# Side-chain swaps in a nanobody against the ubiquinol-cytochrome c reductase iron-sulfur subunit

The target, ubiquinol-cytochrome c reductase iron-sulfur subunit: MADSVKLEEPNTGVEQGRRDFLYIATGAFGALGVGVGVWPLIDQMNPDASVKALASIEVDISTVGEGESLTVNWRGKPVFIRHRTAAEIQASVDTPLSELKDPQTDAERAEKPEWLIMVGVCTHLGCIPLGEAGEYNGWFCPCHNSAYDTAGRIRKGPAPLNMEIPEYEFLSDTKIKIG

The starting nanobody, numbered sequentially along its chain: QVQLQESGGGLVQAGGSLTLSCAVSGLTSSIDVMGWFRQAPGKEREFVAAIRWSDGSAYYTDSVKGRFTISRDNAKNTVFLQMNSLKPEDTAVYYCAAEVSIPLSGGGAILTKRYWGQGTQVTVSS

Modelled complex:
Amino acid sequence: MADSVKLEEPNTGVEQGRRDFLYIATGAFGALGVGVGVWPLIDQMNPDASVKALASIEVDISTVGEGESLTVNWRGKPVFIRHRTAAEIQASVDTPLSELKDPQTDAERAEKPEWLIMVGVCTHLGCIPLGEAGEYNGWFCPCHNSAYDTAGRIRKGPAPLNMEIPEYEFLSDTKIKIG
Amino acid sequence: QVQLQESGGGLVQAGGSLTLSCAVSGLTSSIDVMGWFRQAPGKEREFVAAIRWSDGSAYYTDSVKGRFTISRDNAKNTVFLQMNSLKPEDTAVYYCAAEVSIPLSGGGAILTKRYWGQGTQVTVSS
Repeated sequence: MADSVKLEEPNTGVEQGRRDFLYIATGAFGALGVGVGVWPLIDQMNPDASVKALASIEVDISTVGEGESLTVNWRGKPVFIRHRTAAEIQASVDTPLSELKDPQTDAERAEKPEWLIMVGVCTHLGCIPLGEAGEYNGWFCPCHNSAYDTAGRIRKGPAPLNMEIPEYEFLSDTKIKIG
Repeated sequence: QVQLQESGGGLVQAGGSLTLSCAVSGLTSSIDVMGWFRQAPGKEREFVAAIRWSDGSAYYTDSVKGRFTISRDNAKNTVFLQMNSLKPEDTAVYYCAAEVSIPLSGGGAILTKRYWGQGTQVTVSS
């Protein structure tokens, strides 16, 4: 009597139930924690301003000269906005897709060739790359020596993917909306 | 106006050493990163080394690791490149660069601007 029921439940059922409960409790606690933490902020703030500040931002680019970059914070991450030189654009366009580890054309990454907008986070482990650096004169991530080209495409090192292009649109010649 | 002045270049035999320095003047904002680039004849300018101004973290292209050391003197706004065990393929014009962060009014936006020196020639003879 003691172990026929306990043998089938105590080790297999209890251990499986504890693992399942831990996974479910962790997931449920995580979802509740996010909901509880965000809900009071939304209720106490102007929801349109608070939600739009988290979801999207508008950026004035009129002060960004050719060969200069602007960094803004969006969703807790840096976003690089670069006014690319003709040489930088040409270097990207001239690169054959067959040489790329994560193939994308320059046109797929920059709606207007002179404006590169991308999330400035290395796709390896999330370090912040240095601009105008590395073997391809684009971005260089110093944490593990990932080198990106002038369109932010991964060329060398451990990063698996190009730097992310966020959703954005030009509102005018001098303003963009990110997100 | 921000200006970068390199010094310390010259002719040296293979296996020899040189120290480059670069001083920044005319700053109205803070330095974020300084570094060295080089350009051999007929080649594109290539990254050599950089140092983050805030914590002194140093980064090198693979071909110079273990031979070159970048360092800084924060008080003098000066960056140095100690080049040891020089090889003929290190022959180039070496350019200093500074990345300056300029906070823009009315927001969290930071304009980053790169300034270049005029370059100093390093020639390594065999």

Every structure described here, and every gain, loss or tie in binding, is a computational estimate and not a measurement.

Variant 1. With A109V and R114Q in CDR3, the nanobody's predicted affinity fell sharply. Ala109 had rested against the target's Leu70, while Arg114 had lain along the target's Glu132 and hydrogen-bonded to the backbone there and at Gly131. The variant could not be placed reliably, so neither swap could be singled out. The starting design remained the incumbent, the best so far.

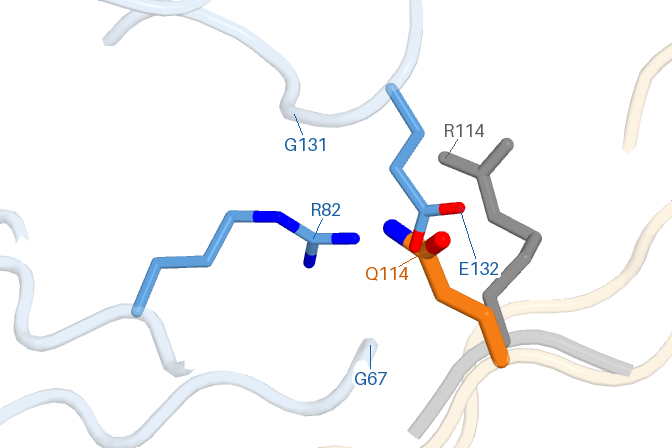
R114Q overlaid on the earlier complex near the target's Gly131 and Glu132, with the old side chain gray, the new one orange and target residues blue. These views use one predicted model apiece and draw its polar contacts as dashes; the text counts only contacts that most of the models share.

Variant 2. Predicted binding after A109W, I110Y, K113R and R114A deteriorated greatly. In this stretch of CDR3, Ile110 had paired backbone to backbone with the target's Thr71, and Lys113 had formed a salt bridge with the target's Glu68. No dependable complex emerged. Bulky rings may have disturbed the strand pairing, though Arg114's side chain was also gone.

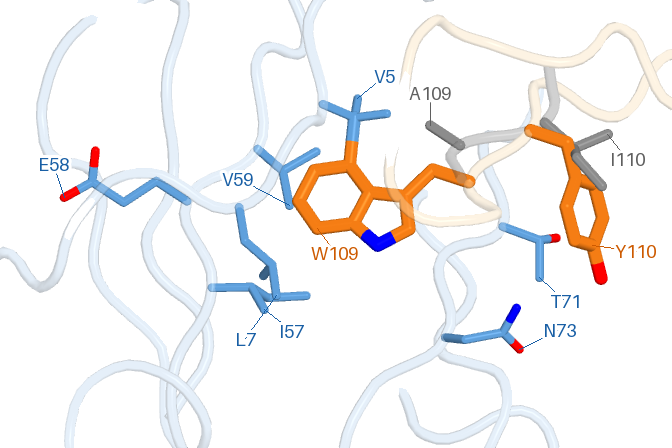
A109W and I110Y near the target's Ile57, Val59, Thr71 and Asn73.

Variant 3. The variant carrying R52H and Y59Q in CDR2 was expected to bind more weakly than the incumbent. Arg52 had only grazed the target's Ile128, Leu130 and Pro142, and histidine made no lasting contact. Gln59 kept tyrosine's contact with the target's Pro142, hydrogen-bonded to its backbone and reached Phe140 as well. These added contacts did not explain the decline, although a polar amide may suit that hydrophobic patch poorly.

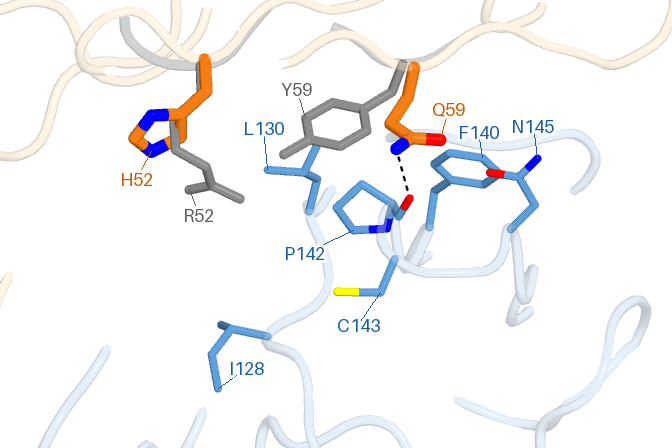
Y59Q and R52H beside the target's Ile128, Leu130, Phe140 and Pro142.

Variant 4. With Y59E in CDR2 and L104N, G108D and L111N in CDR3, modelled affinity dropped. Glu59 scarcely reached the target's Pro142, Asn104 let go of the target's Leu70, and position 111 moved from the target's Val64 to Leu70. The nanobody shifted: Asp108 gained a backbone hydrogen bond to the target's Asn73, and Thr112 left the target's Ser69 to take over Ile110's pairing with Thr71. Making hydrophobic contact residues polar plausibly let the strand slip.

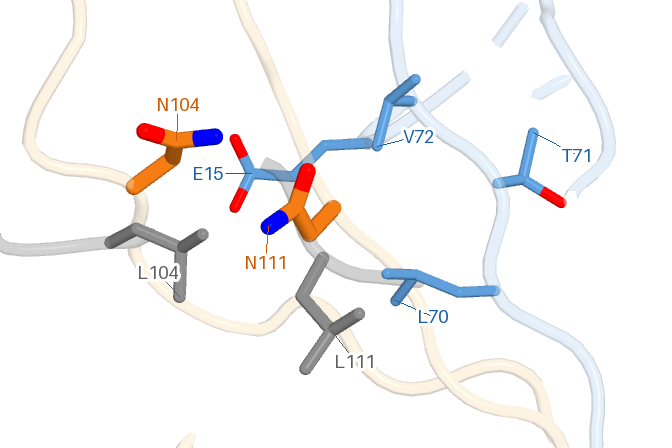
L111N and L104N near the target's Leu70, Thr71 and Val72, with the old binder overlaid on the new pose.

Variant 5. Computed binding after E99K and T112Y in CDR3 improved greatly. Glu99 had sat close to the target's Glu132, acid against acid. Lys99 removed that repulsion and hydrogen-bonded to the backbone of the target's Gly131, while the nanobody's Arg114 gave up its own bond to Gly131 and gained a salt bridge with Glu132. Tyr112 kept threonine's backbone pairing with the target's Ser69. Charge reversal was the likelier cause, though it was never tested alone. This variant became the incumbent.

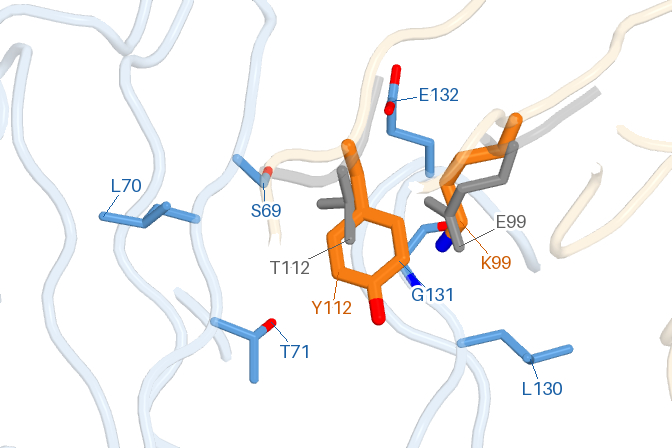
T112Y and E99K with the target's Ser69, Thr71, Gly131 and Glu132.

Variant 6. The variant with S101A and G107Y in CDR3 was predicted to bind more tightly than the incumbent. Position 101 had no stable contact before or after. Gly107 had also been unengaged, but Tyr107 lay against the target's Ile57 and paired its backbone with the target's Asn73. Extending the strand pairing and covering a hydrophobic side chain probably outweighed the loss of Ala109's contact with the target's Leu70. Both swaps were carried forward.

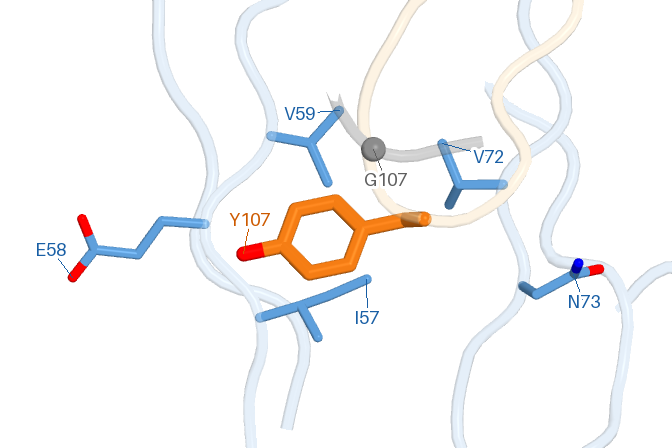
G107Y beside the target's Ile57, Val72 and Asn73.

Variant 7. With D55G and Y59L in CDR2 and S105P and R114S in CDR3, predicted affinity rose. Leu59 covered the target's Leu130, Phe140 and Pro142, as Tyr59 had come to do, so a ring was apparently unnecessary. Ser114 replaced arginine's salt bridge and other contacts at the target's Glu132 with a hydrogen bond. Positions 55 and 105 stayed clear of the target, while the nanobody's Val33 and Phe47 picked up Leu130 and Phe140, respectively. Closer hydrophobic packing may have helped, but no swap was isolated. All four passed into the new incumbent.

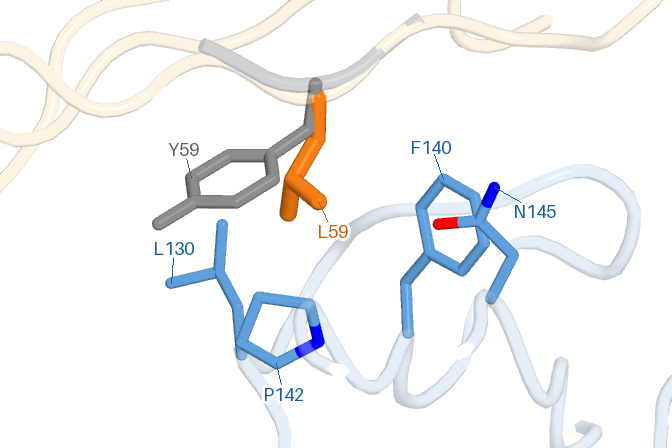
Y59L among the target's Leu130, Phe140 and Pro142, with the old binder overlaid on the new pose.

Variant 8. Modelled binding after A50F in CDR2 and G108N in CDR3 weakened considerably. Ala50 had just brushed the target's Leu130, whereas Phe50 pressed on Leu130 and Ala133. Asn108, like glycine, only skimmed the target strand around Thr71 and Asn73. The nanobody moved, Val33 lost Leu130 and Phe47 lost the target's Phe140. The new ring may have acted as a wedge, making its own contacts at its neighbors' expense.

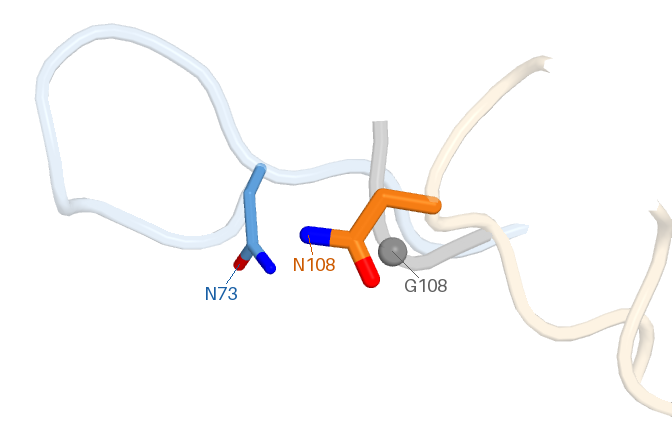
G108N next to the target's Asn73.

Variant 9. The variant combining A50G and G56D in CDR2 with L104M and L111P in CDR3 was expected to bind far more weakly than the incumbent. Of the original residues, only Leu111 had made a firm contact, with the target's Val64. No trustworthy structure resulted. Proline was a reasonable suspect, since it restricts the backbone and here fell between the strand-pairing residues Ile110 and Tyr112.

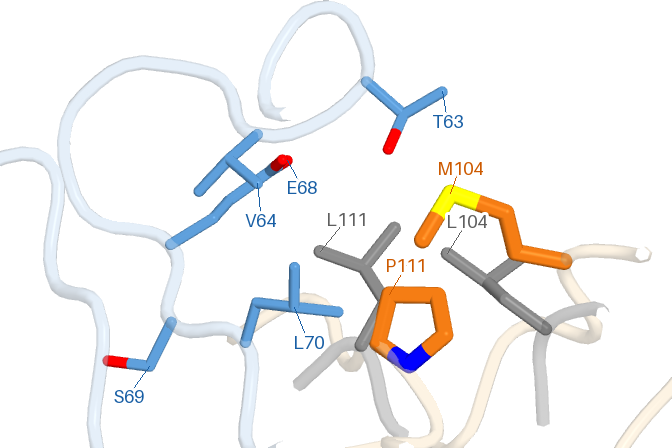
L111P and L104M overlaid on the earlier complex near the target's Thr63, Val64 and Leu70.

Variant 10. With Y107T and L111K in CDR3, computed affinity stayed about where it was. Thr107 lost tyrosine's contacts with the target's Ile57 and Asn73. Lys111 left the target's Val64 but formed a salt bridge with Glu68 and a hydrogen bond to the Thr63 backbone. The nanobody's Leu104 and Ala109 also settled onto the target's Leu70. Gains and losses may have cancelled, and the incumbent was kept.

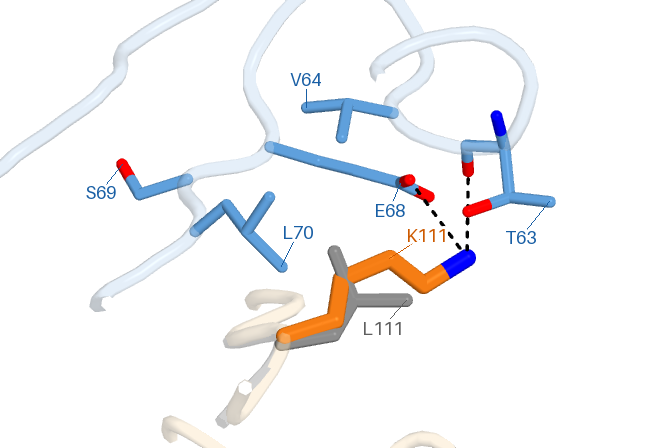
L111K with the target's Thr63, Val64 and Glu68.

Variant 11. Predicted binding after V33I in CDR1, A58L and L59F in CDR2 and Y112V in CDR3 deteriorated markedly. Ile33 still met the target's Leu130, Val112 still paired with the target's Ser69, and position 58 remained out of contact. Phe59, however, held only Pro142 of the target patch that leucine had covered. The nanobody shifted, and its Phe47 lost the target's Ala133 and Gly134. Since tyrosine had fitted at 59 earlier, ring size alone was an unlikely explanation.

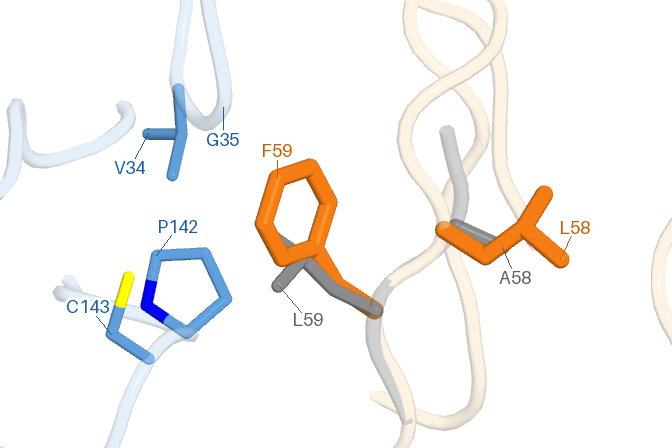
L59F and A58L near the target's Pro142 and Cys143, with the old binder overlaid on the new pose.

Variant 12. The variant bearing L59I in CDR2 and Y107W, I110L and L111Y in CDR3 was expected to bind much less tightly than the incumbent. These swaps altered both the residue covering the target's Leu130, Phe140 and Pro142 and the strand running past the target's Asn73, Thr71 and Val64. Its placement was too uncertain to read contacts from. Keeping side chains hydrophobic was evidently not enough, perhaps because shape mattered too.

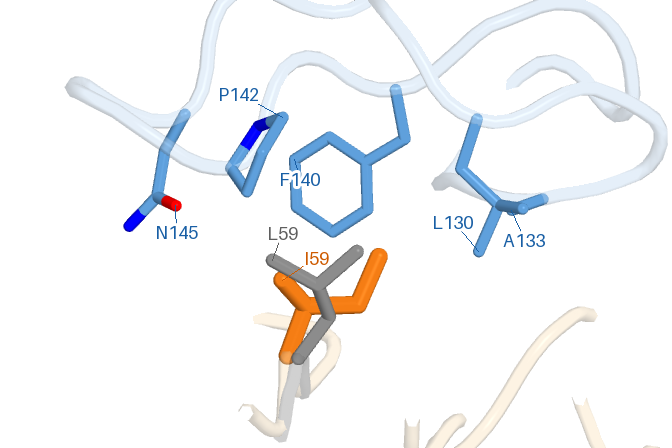
L59I overlaid on the earlier complex among the target's Leu130, Phe140 and Pro142.

Variant 13. With A58V and L59G in CDR2 and L111P and Y112S in CDR3, modelled affinity fell steeply. No credible binding arrangement was found. Glycine removed the side chain that had covered the target's Leu130, Phe140 and Pro142, while proline again replaced the leucine on the target's Val64, next to the backbone pairing with Ser69. Either could have been costly.

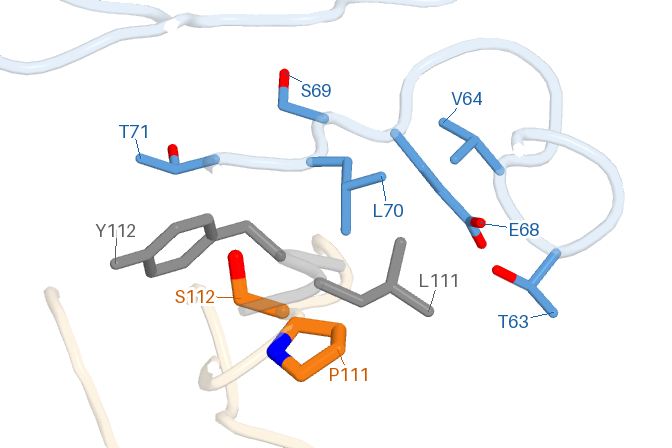
L111P and Y112S overlaid on the earlier complex near the target's Val64, Glu68 and Ser69.

Variant 14. Computed binding after R52F in CDR2 and L111I in CDR3 worsened greatly. Arg52 had lightly touched the target's Ile128 and Leu130, and Leu111 had rested on the target's Val64. The variant had no reliable placement, and those earlier contacts did not explain so large a loss. Isoleucine's branching near the backbone or the loss of arginine's charge might have contributed.

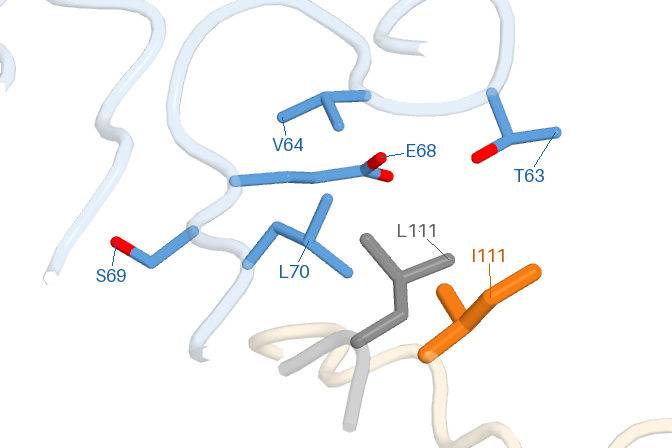
L111I overlaid on the earlier complex near the target's Val64, Glu68 and Leu70.

Variant 15. The variant with A58L in CDR2 and Y107V in CDR3 was predicted to bind more weakly than the incumbent. Position 58 again made no lasting contact. Val107 lost both the packing on the target's Ile57 and the backbone pairing with Asn73, although the nanobody's Leu104 gained the target's Leu70. This resembled Thr107 without Lys111 to compensate, suggesting that short branched side chains served poorly at 107.

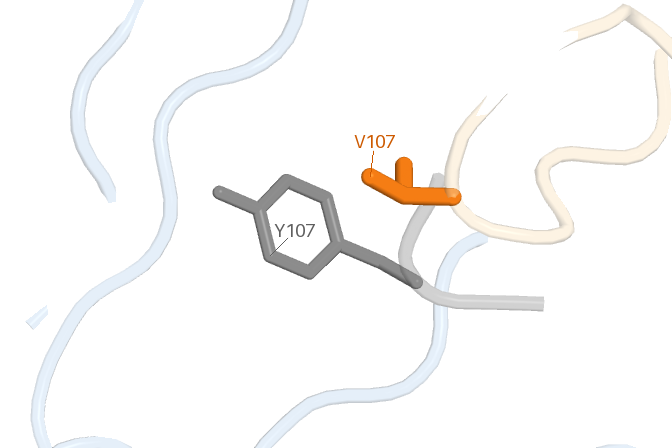
Y107V, with the old binder overlaid on the new pose and no target residue near enough to draw.

Variant 16. With S57L in CDR2 and Y107F in CDR3, predicted affinity was essentially unchanged. The nanobody's Leu57 reached the target's Pro142, which serine had not. Phe107 preserved the contacts with the target's Ile57 and Asn73 and added Val72, suggesting that the ring mattered more than tyrosine's hydroxyl. The extra packing brought no clear benefit, and the incumbent stayed.

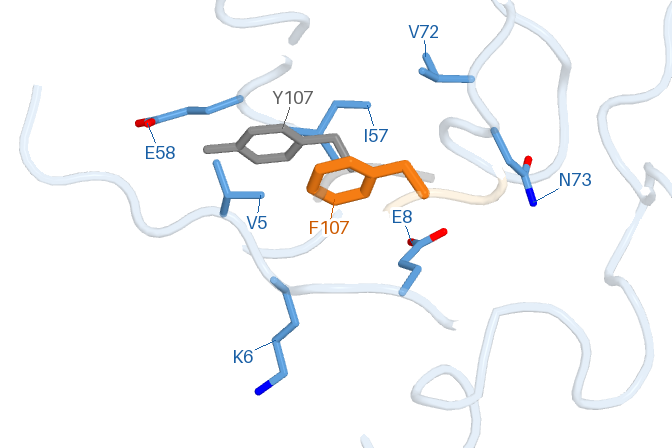
Y107F beside the target's Ile57, Val72 and Asn73.

The best design overall was variant 7, which carried D55G, Y59L, E99K, S101A, S105P, G107Y, T112Y and R114S. It had a confidently modelled interface and was predicted to bind far better than the start.

Its sequence: QVQLQESGGGLVQAGGSLTLSCAVSGLTSSIDVMGWFRQAPGKEREFVAAIRWSGGSALYTDSVKGRFTISRDNAKNTVFLQMNSLKPEDTAVYYCAAKVAIPLPGYGAILYKSYWGQGTQVTVSS

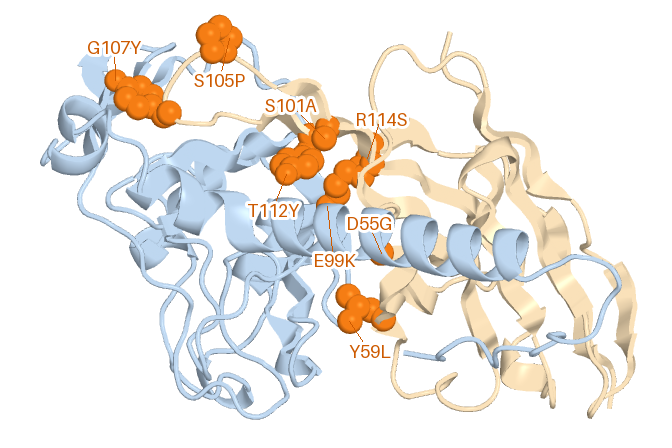
The whole final complex, with the target pale blue, the nanobody pale orange and the side chains that differ from the start as orange spheres.

Against this target, the predictions favored a CDR3 that lay along an exposed strand, with the backbones of the nanobody's Tyr107, Ile110 and Tyr112 paired to the target's Asn73, Thr71 and Ser69. Tyrosine or phenylalanine at 107 covered the target's Ile57. Leucine at 111 covered the target's Val64, though a lysine reaching Glu68 appeared tolerable, and the nanobody's Lys113 also lay against Glu68.

They also favored hydrophobic cover for the target's Leu130, Ala133, Phe140 and Pro142, shared among the nanobody's Val33, framework Phe47 and Leu59, with alanine left at 50. Near the target's Gly131 and Glu132, the preferred partners were lysine at 99 and a hydrogen-bond donor at 114, where serine sufficed. The framework's Asp62 formed a salt bridge with the target's Lys156 but remained close to the like-charged Glu135.

The predictions argued against an acid at nanobody position 99, polar residues or glycine at 59, a bulky ring at 50, short branched residues at 107, proline at 111 and replacing Arg52. Because every variant combined swaps, these preferences remained inferences. Added contacts were no guarantee of tighter predicted binding, and the favored designs preserved the strand pairing and the hydrophobic patch together.